The target is a bacterial 2,3-bisphosphoglycerate-dependent phosphoglycerate mutase.

Target sequence: MYKLILLRHGESIWEQENRFTGWSDPDLSEKGKEEARHAGDLLKSFHFRFDICYTSYLQRAIKTQYIIAEEMGLLWVPVIKNWRLNERHYGALQGLSKTEITEKYGEEQVMIWRRSYDARPPQISDFDPRFPAHDIRYEGIDASLLSHGESLQDTVNRVLPCWELDVAPVVKQGKTVLIVAHGNSLRALEMHLLQLTPEEIVKVEIPVGKPVIFELDKELKTLKYYFLG

Starting minibinder sequence: QDVSEISEEKLEELMDEAIEDLLELVEDYLDDIDDDDDDDDDDDEEEEVEPYKMGDKLFVSVDYYNKKDDLKITLKIMYPIDPEDFIQ

This is the structural model for those sequences.
Amino acid sequence: MYKLILLRHGESIWEQENRFTGWSDPDLSEKGKEEARHAGDLLKSFHFRFDICYTSYLQRAIKTQYIIAEEMGLLWVPVIKNWRLNERHYGALQGLSKTEITEKYGEEQVMIWRRSYDARPPQISDFDPRFPAHDIRYEGIDASLLSHGESLQDTVNRVLPCWELDVAPVVKQGKTVLIVAHGNSLRALEMHLLQLTPEEIVKVEIPVGKPVIFELDKELKTLKYYFLG
Amino acid sequence: QDVSEISEEKLEELMDEAIEDLLELVEDYLDDIDDDDDDDDDDDEEEEVEPYKMGDKLFVSVDYYNKKDDLKITLKIMYPIDPEDFIQ
């Protein structure tokens, strides 16, 4: 039986401001730091440890992981950053508040983007500074793999290779893995772990700061999972 | 298919298993809190059983609430649905 720990990062400043964030890189709010410390304390209190952590290229997830490791006395544990664990890229919606988006596009259109598996947000151009190819952190990545705006389906397809090629082999070695990532990127992992349909995954909620423990069999099928907090 | 189509006997069996697993988790937590009060199981236990079906999977959810620590633990157990477990 293998263990996998999933955690959504603590609140960021832009989430505090009710803005679409995606691949934009705001810092944790003070509340978000406290949420990370609390998650670390919970994991420690239940005698969890992890042998390796995976996180995204975005500082809110990276710092959440760092805070958790500090609280648990596990700062020495290897950390692998992987761009495939980044949040859903929200295209032209990134940086806009939900109010601004509703005024610009109408309530019906916003509902479609928020509740659909395969609806893409308004796309940015190659010249938009929010296109990831302009950011040095992604220079090692083929630009054809970088997005101008993702549906949830696009996010699932981007995340799944990280699980299959990077994380799953490590879990099969008997290592306990922590993944600190984002609402939609964790939904993508849960879609795979729970074998959910598109209709089901759009209904999944990933709470901030609440660790989720998956217990997996030797074929990495989920036997059970539970929340702390 | 709705969880009402699964036999009551099978649902009870799965609920009992989920409660047992939750209690083991809680015991591990309680043993680590450096407190030797051996009678302090006095909490407001709320046993919520929330079975639901998603695709070909049955989910059983059990909640535990520890009043002393203001701690809530939600355990969700996933089971594959065997066609033989359905009420015909």
């Amino acid at each position: 039986m293998y263990k996998l720990i999933l955690l959504r990062h603590g609140e960021s400043i832009w989430e505090q401001e009710n803005r679409f964030t995606g691949w934009s890189d705001p810092d944790l709010s003070e509340k978000g730091k406290e949420e990370a410390r609390h998650a670390g304390d919970l994991l420690k209190s239940f005698h969890f440890r992890f042998d390796i952590c995976y996180t995204s290229y975005l500082q809110r997830a990276i710092k959440t992981q760092y805070i958790i490791a500090e609280e648990m006395g596990l700062l020495w544990v290897p950390v692998i950053k992987n761009w495939r664990l980044n949040e859903r890229h929200y295209g032209a919606l990134q940086g806009l508040s939900k109010t601004e988006i509703t005024e610009k596009y109408g309530e019906e259109q916003v509902m479609i983007w928020r509740r659909s598996y395969d609806a893409r947000p308004p796309q940015i151009s190659d010249f938009d500074p929010r296109f990831p190819a302009h950011d040095i952190r992604y220079e090692g990545i083929d630009a054809s793999l970088l997005s101008h705006g993702e549906s949830l389906q696009d996010t699932v397809n981007r995340v799944l290779p990280c699980w299959e090629l990077d994380v799953a082999p490590v879990v099969k070695q008997g290592k306990t893995v922590l993944i600190v990532a984002h609402g939609n990127s964790l939904r993508a992992l849960e879609m795979h772990l729970l074998q959910l349909t598109p209709e089901e995954i759009v209904k999944v909620e990933i709470p901030v700061g609440k660790p989720v423990i998956f217990e997996l069999d030797k074929e990495l099928k989920t036997l059970k999972y539970y929340f702390l907090g | 298919q709705d969880v009402s189509e699964i036999s009551e006997e099978k649902l009870e069996e799965l609920m009992d298993e989920a409660i047992e697993d939750l209690l083991e988790l809680v015991e591990d937590y309680l043993d680590d809190i450096d407190d030797d009060d051996d009678d302090d199981d006095d909490d407001d236990e709320e046993e919520e059983v929330e079975p639901y079906k998603m695709g070909d999977k049955l989910f059983v959810s059990v909640d535990y609430y520890n009043k002393k620590d203001d701690l809530k633990i939600t355990l969700k157990i996933m089971y594959p649905i065997d066609p033989e477990d359905f009420i015909q």

All structures and binding effects described here come from computation, and none has been tested experimentally.

## Candidate 1

Changing binder leucine 25 to tryptophan and isoleucine 73 to valine weakens predicted binding. Trp25, in the first helix, keeps the leucine's contacts with target Phe46 and Tyr226 and also reaches Phe48 and Leu228. Val73, in the third strand, stays against Phe46 and adds Leu228. These extra contacts do not explain the decline, and the starting design remains the parent.

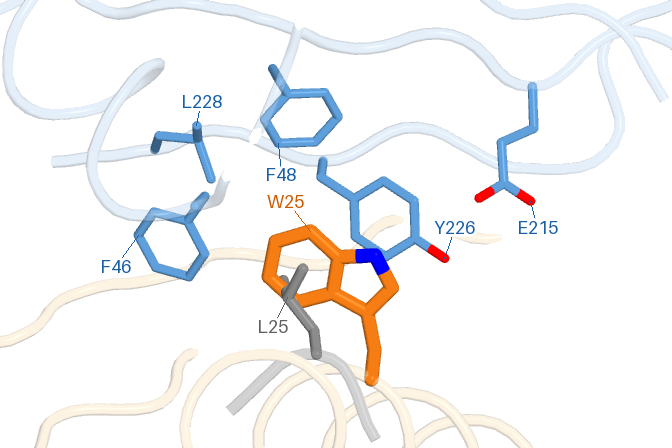
Leucine 25 to tryptophan near target Phe46, Phe48, Tyr226 and Leu228, with the old side chain gray, the new one orange and target residues blue. Here and below, any dashes link polar atoms that lie close in one sampled model; the text counts only contacts that most of the models share.

## Candidate 2

With binder leucine 25 to glutamate, aspartate 32 to glutamate and leucine 71 to arginine, the modelled interaction gets much weaker. No reliable placement emerges, and the parent is retained. Both leucines lie against target Phe46 in the parent, while Asp32 hydrogen-bonds to target His47. Putting charges against an aromatic surface is a plausible cause.

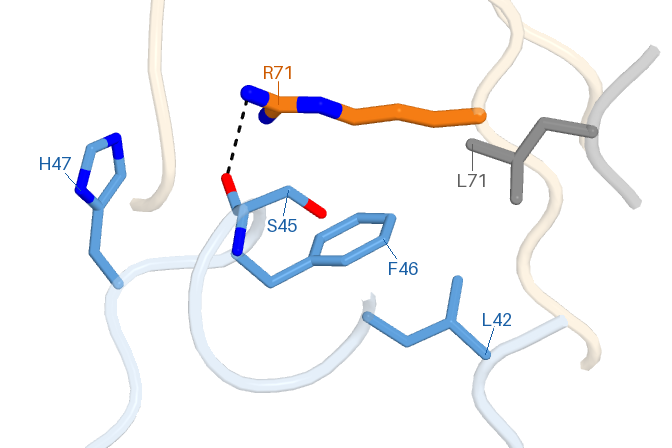
Leucine 71 to arginine, with target Leu42, Ser45, Phe46 and His47.

## Candidate 3

Substituting binder threonine 74 to tyrosine and methionine 78 to tryptophan is expected to hurt greatly. The complex cannot be modelled with confidence, so neither is kept. In the parent, Thr74 pairs its backbone with target Phe227, and Met78 rests on target Leu194 and Thr222. One or both aromatic rings may be too bulky here.

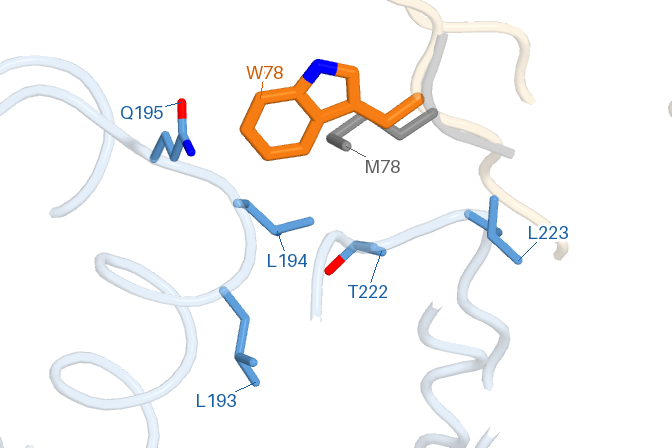
Methionine 78 to tryptophan, with target Leu194, Thr222 and Leu223.

## Candidate 4

Binder leucine 25 to arginine, tyrosine 29 to arginine and aspartate 32 to asparagine together leave predicted binding about the same. Arg25 gives up target Phe46 but forms a salt bridge with Glu215 and a hydrogen bond to Tyr226, while approaching the like-charged Lys224. Arg29 retains contact with target Ser45 and Phe46, adding a hydrogen bond to the serine, and Asn32 loses His47. Gains and losses may cancel, and the parent stands.

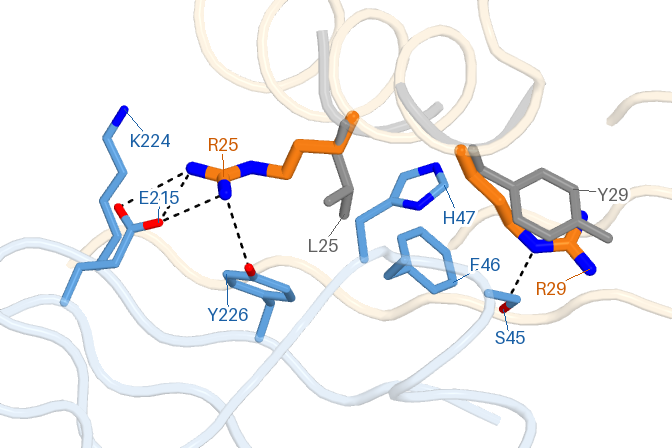
Leucine 25 to arginine and tyrosine 29 to arginine, with target Ser45, Phe46, Glu215, Lys224 and Tyr226.

## Candidate 5

On changing binder methionine 78 to leucine, predicted binding is stronger. Leu78 preserves the contacts with target Leu194 and Thr222, reaches Tyr225 and makes a backbone hydrogen bond with Leu223. Binder Leu75 also meets target Lys224, although binder Lys57 loses contact with Leu194. The compact, branched side chain probably lets the strand settle closer and extend its pairing. This candidate becomes the parent.

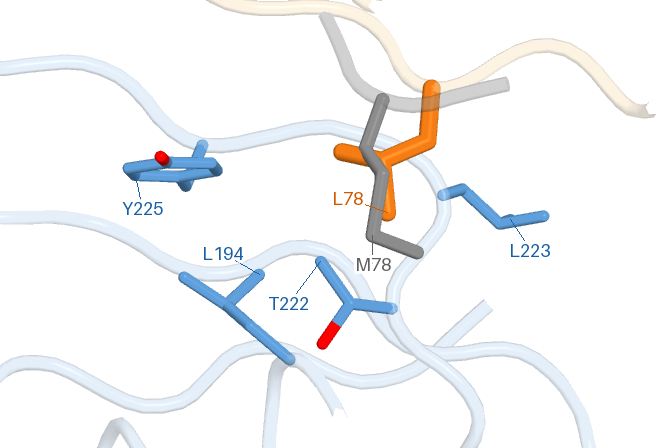
Methionine 78 to leucine, with target Leu194, Thr222, Leu223 and Tyr225.

## Candidate 6

Binder aspartate 28 to isoleucine, combined with lysine 72 to serine, is expected to help. Asp28 only grazes target His47, whereas Ile28 lies against Phe46, and binder Asp32 gains contact with Ser45. Ser72 keeps the backbone hydrogen bond to target Gly229 without the lysine's packing. Added hydrophobic cover for Phe46 is a likely benefit, although the substitutions are not tested separately. Both are carried forward.

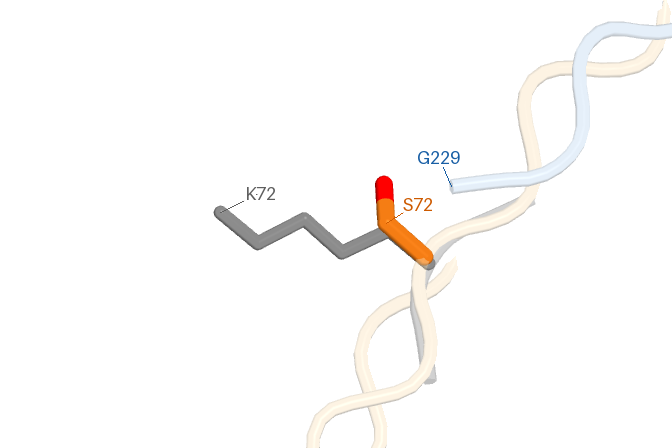
Lysine 72 to serine, with target Gly229.

## Candidate 7

The modelled interaction gets weaker with binder serine 72 to threonine, isoleucine 73 to leucine and isoleucine 77 to alanine. Thr72 and Leu73 keep their predecessors' contacts. Ala77, however, scarcely reaches target Lys224, on which the isoleucine rests, and binder Leu75 also loses that lysine. Reduced packing there may outweigh a new contact between binder Ile28 and target His47. The parent is unchanged.

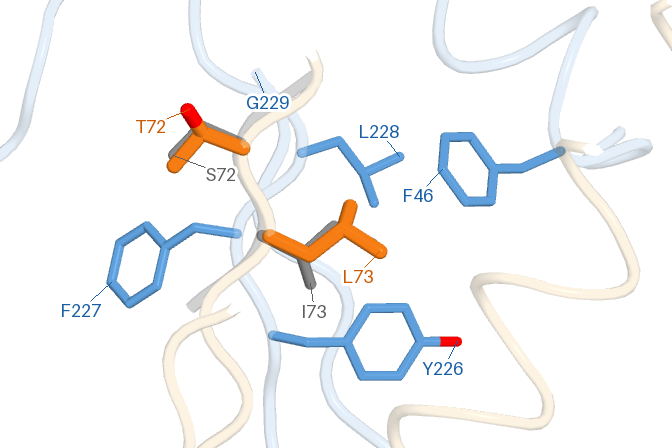
Isoleucine 73 to leucine and serine 72 to threonine, with target Phe46, Tyr226, Phe227, Leu228 and Gly229.

## Candidate 8

Changing binder lysine 76 to histidine has little effect on predicted binding. His76 maintains the backbone hydrogen bond and packing with target Tyr225 and also touches Phe227. Either side chain appears adequate beside these aromatic rings, and the parent keeps its lysine.

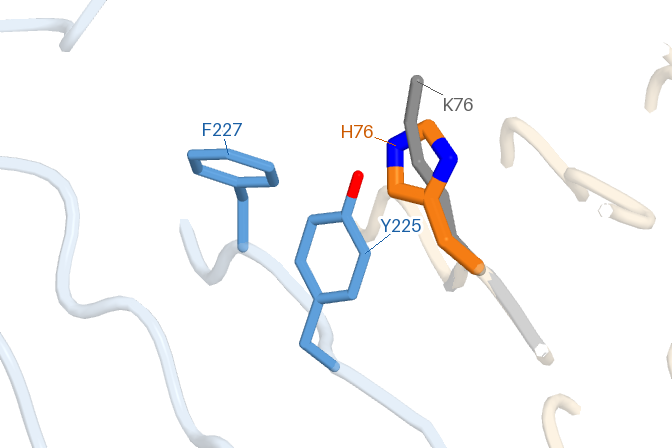
Lysine 76 to histidine, with target Tyr225 and Phe227.

## Candidate 9

For binder aspartate 21 to glutamate, serine 72 to isoleucine and isoleucine 77 to serine, predicted binding is far weaker. The binder has no dependable position, and the set is dropped. In the parent, Ser72 bonds to target Gly229, while Asp21 forms a salt bridge with target Lys224 and Ile77 lies against it. Disturbing both of those partners of the lysine may be responsible.

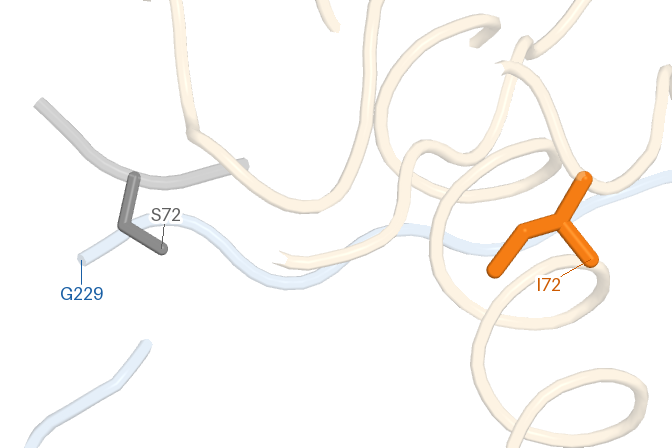
Serine 72 to isoleucine, laid onto the parent's pose, with target Gly229.

## Candidate 10

The combination of binder leucine 25 to glutamate, aspartate 70 to glutamate and leucine 78 to isoleucine is expected to hurt severely. The modelled arrangement is uncertain, and the parent stays. There, Leu25 contacts target Tyr226, Asp70 just brushes Gly229, and Leu78 pairs with Leu223. Glu25 is shared with candidate 2 and may be repelled by target Glu215, though it is never tested alone.

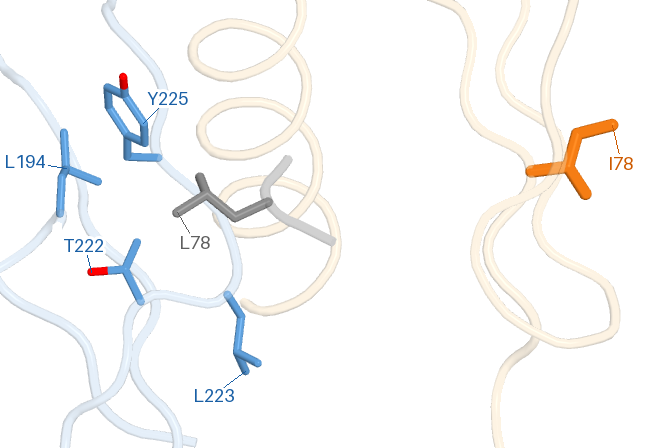
Leucine 78 to isoleucine, laid onto the parent's pose, with target Leu194, Thr222, Leu223 and Tyr225.

## Candidate 11

With binder glutamate 47 to methionine, threonine 74 to glutamate and lysine 76 to histidine, the modelled interaction gets stronger. Position 47, in the first strand, has no lasting target contact before or after. Glu74 and His76 preserve backbone bonds and packing with target Phe227 and Tyr225, respectively, so the contacts do not explain the gain. His76 alone is neutral in candidate 8, which points to the other substitutions or to the combination. All three enter the parent.

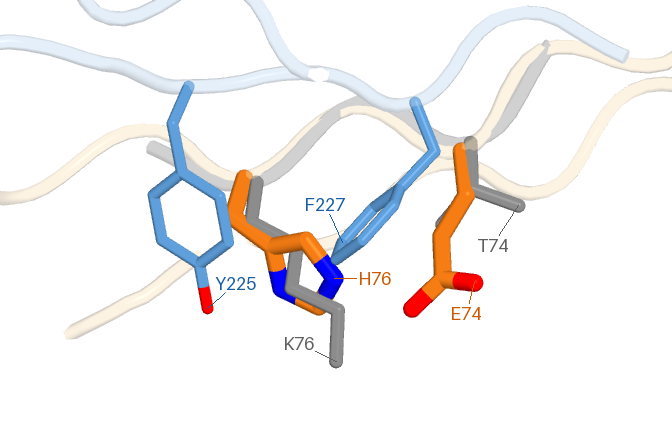
Lysine 76 to histidine and threonine 74 to glutamate, with target Tyr225 and Phe227.

## Candidate 12

Binder aspartate 16 to lysine is expected to make little difference. Neither residue at this helix position holds a contact with the target, which probably explains why reversing the charge is tolerated. The substitution is not adopted.

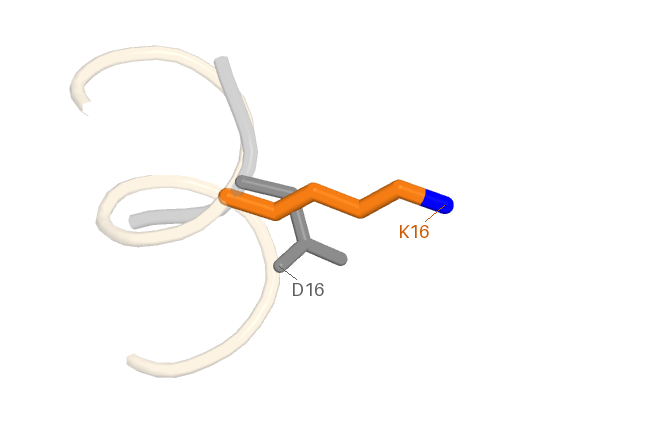
Aspartate 16 to lysine, with no target residue close enough to draw.

## Candidate 13

After binder methionine 15 to isoleucine and aspartate 32 to glutamate, predicted binding is essentially unchanged. Position 15 stays out of steady contact. Glu32 touches target Ser45 and His47, as the aspartate does, and adds a hydrogen bond to His47. That bond may be worth little where water competes for it. The parent is retained.

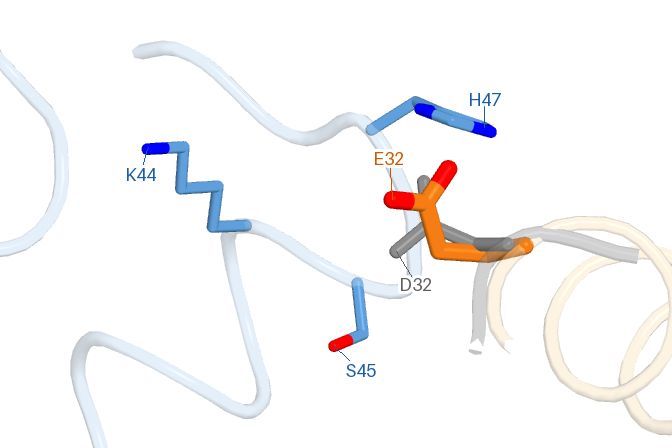
Aspartate 32 to glutamate, with target Lys44, Ser45 and His47.

## Candidate 14

Shortening binder isoleucine 77 to valine leaves the modelled interaction much as it is. Val77 still rests on target Lys224, unlike the alanine in candidate 7. A branched hydrocarbon side chain seems sufficient against the lysine's aliphatic stem. Ile77 stays in the parent.

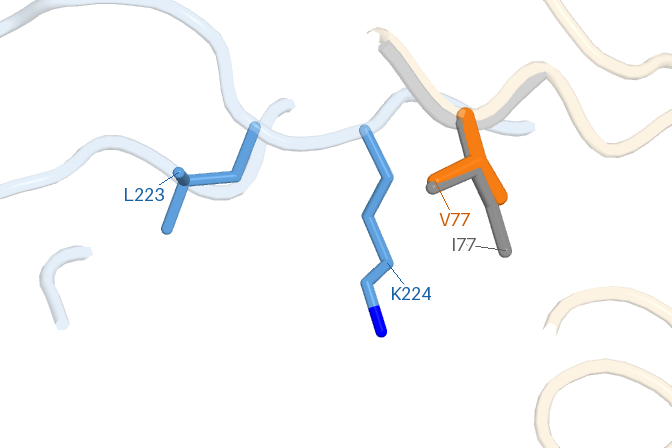
Isoleucine 77 to valine, with target Leu223 and Lys224.

## Candidate 15

Binder isoleucine 73 to valine and leucine 78 to isoleucine produce no clear change in predicted binding. Val73 loses target Phe46 but keeps Leu228, and Ile78 reproduces the leucine's contacts with Thr222, Leu223 and Tyr225. Neither is adopted. This tolerance suggests that other substitutions drive the declines in candidates 1 and 10, although the parents differ.

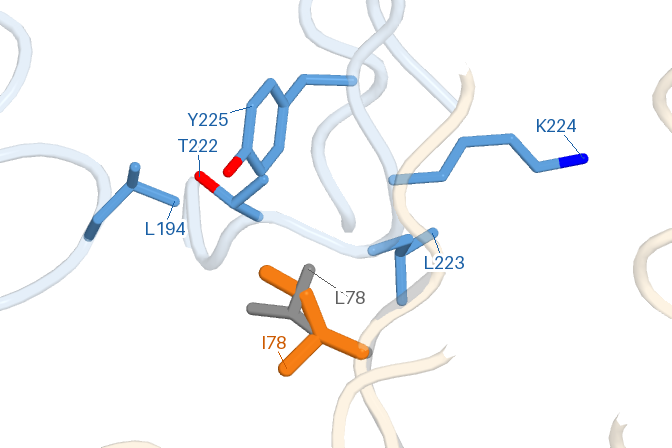
Leucine 78 to isoleucine, with target Thr222, Leu223 and Tyr225.

## Final design and target preferences

Candidate 11 is the best design overall, with a confidently modelled interface and far stronger predicted binding than the start. It carries Ile28, Met47, Ser72, Glu74, His76 and Leu78.

Final sequence: QDVSEISEEKLEELMDEAIEDLLELVEIYLDDIDDDDDDDDDDDEEMEVEPYKMGDKLFVSVDYYNKKDDLSIELHILYPIDPEDFIQ

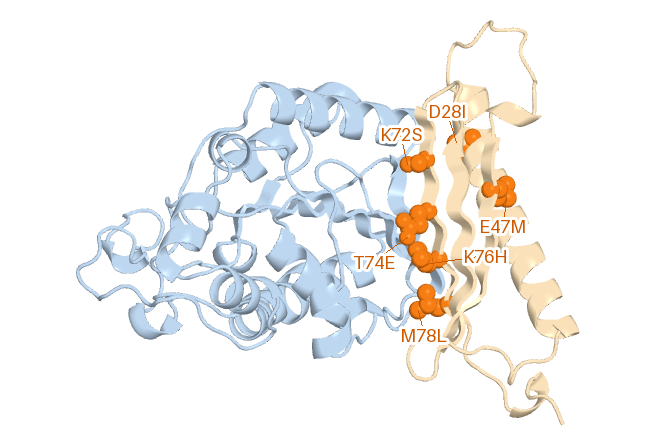
The final complex, with the target pale blue, the binder pale orange and side chains that differ from the start as orange spheres.

The predictions favor a binder strand paired along the target's C-terminal strand, with backbone bonds from positions 72, 74, 76 and 78 to target Gly229, Phe227, Tyr225 and Leu223. Branched aliphatic residues suit binder positions 73, 77 and 78, with leucine preferred over methionine at 78. Serine at 72, glutamate at 74 and histidine at 76 are compatible with this pairing.

The models also favor hydrophobic cover for target Phe46 from binder Ile28, Tyr29, Leu71 and Ile73, and for Tyr226 from Leu25 and Leu75. Binder Asp21 supplies a salt bridge to target Lys224, and Met54 lies against Leu196 and Glu200.

Substitutions to avoid, each seen only in combination, include glutamate or tryptophan at binder position 25, arginine at 71, alanine or serine at 77, and large aromatics at 74 and 78 together. Extra contacts alone do not reliably strengthen predicted binding.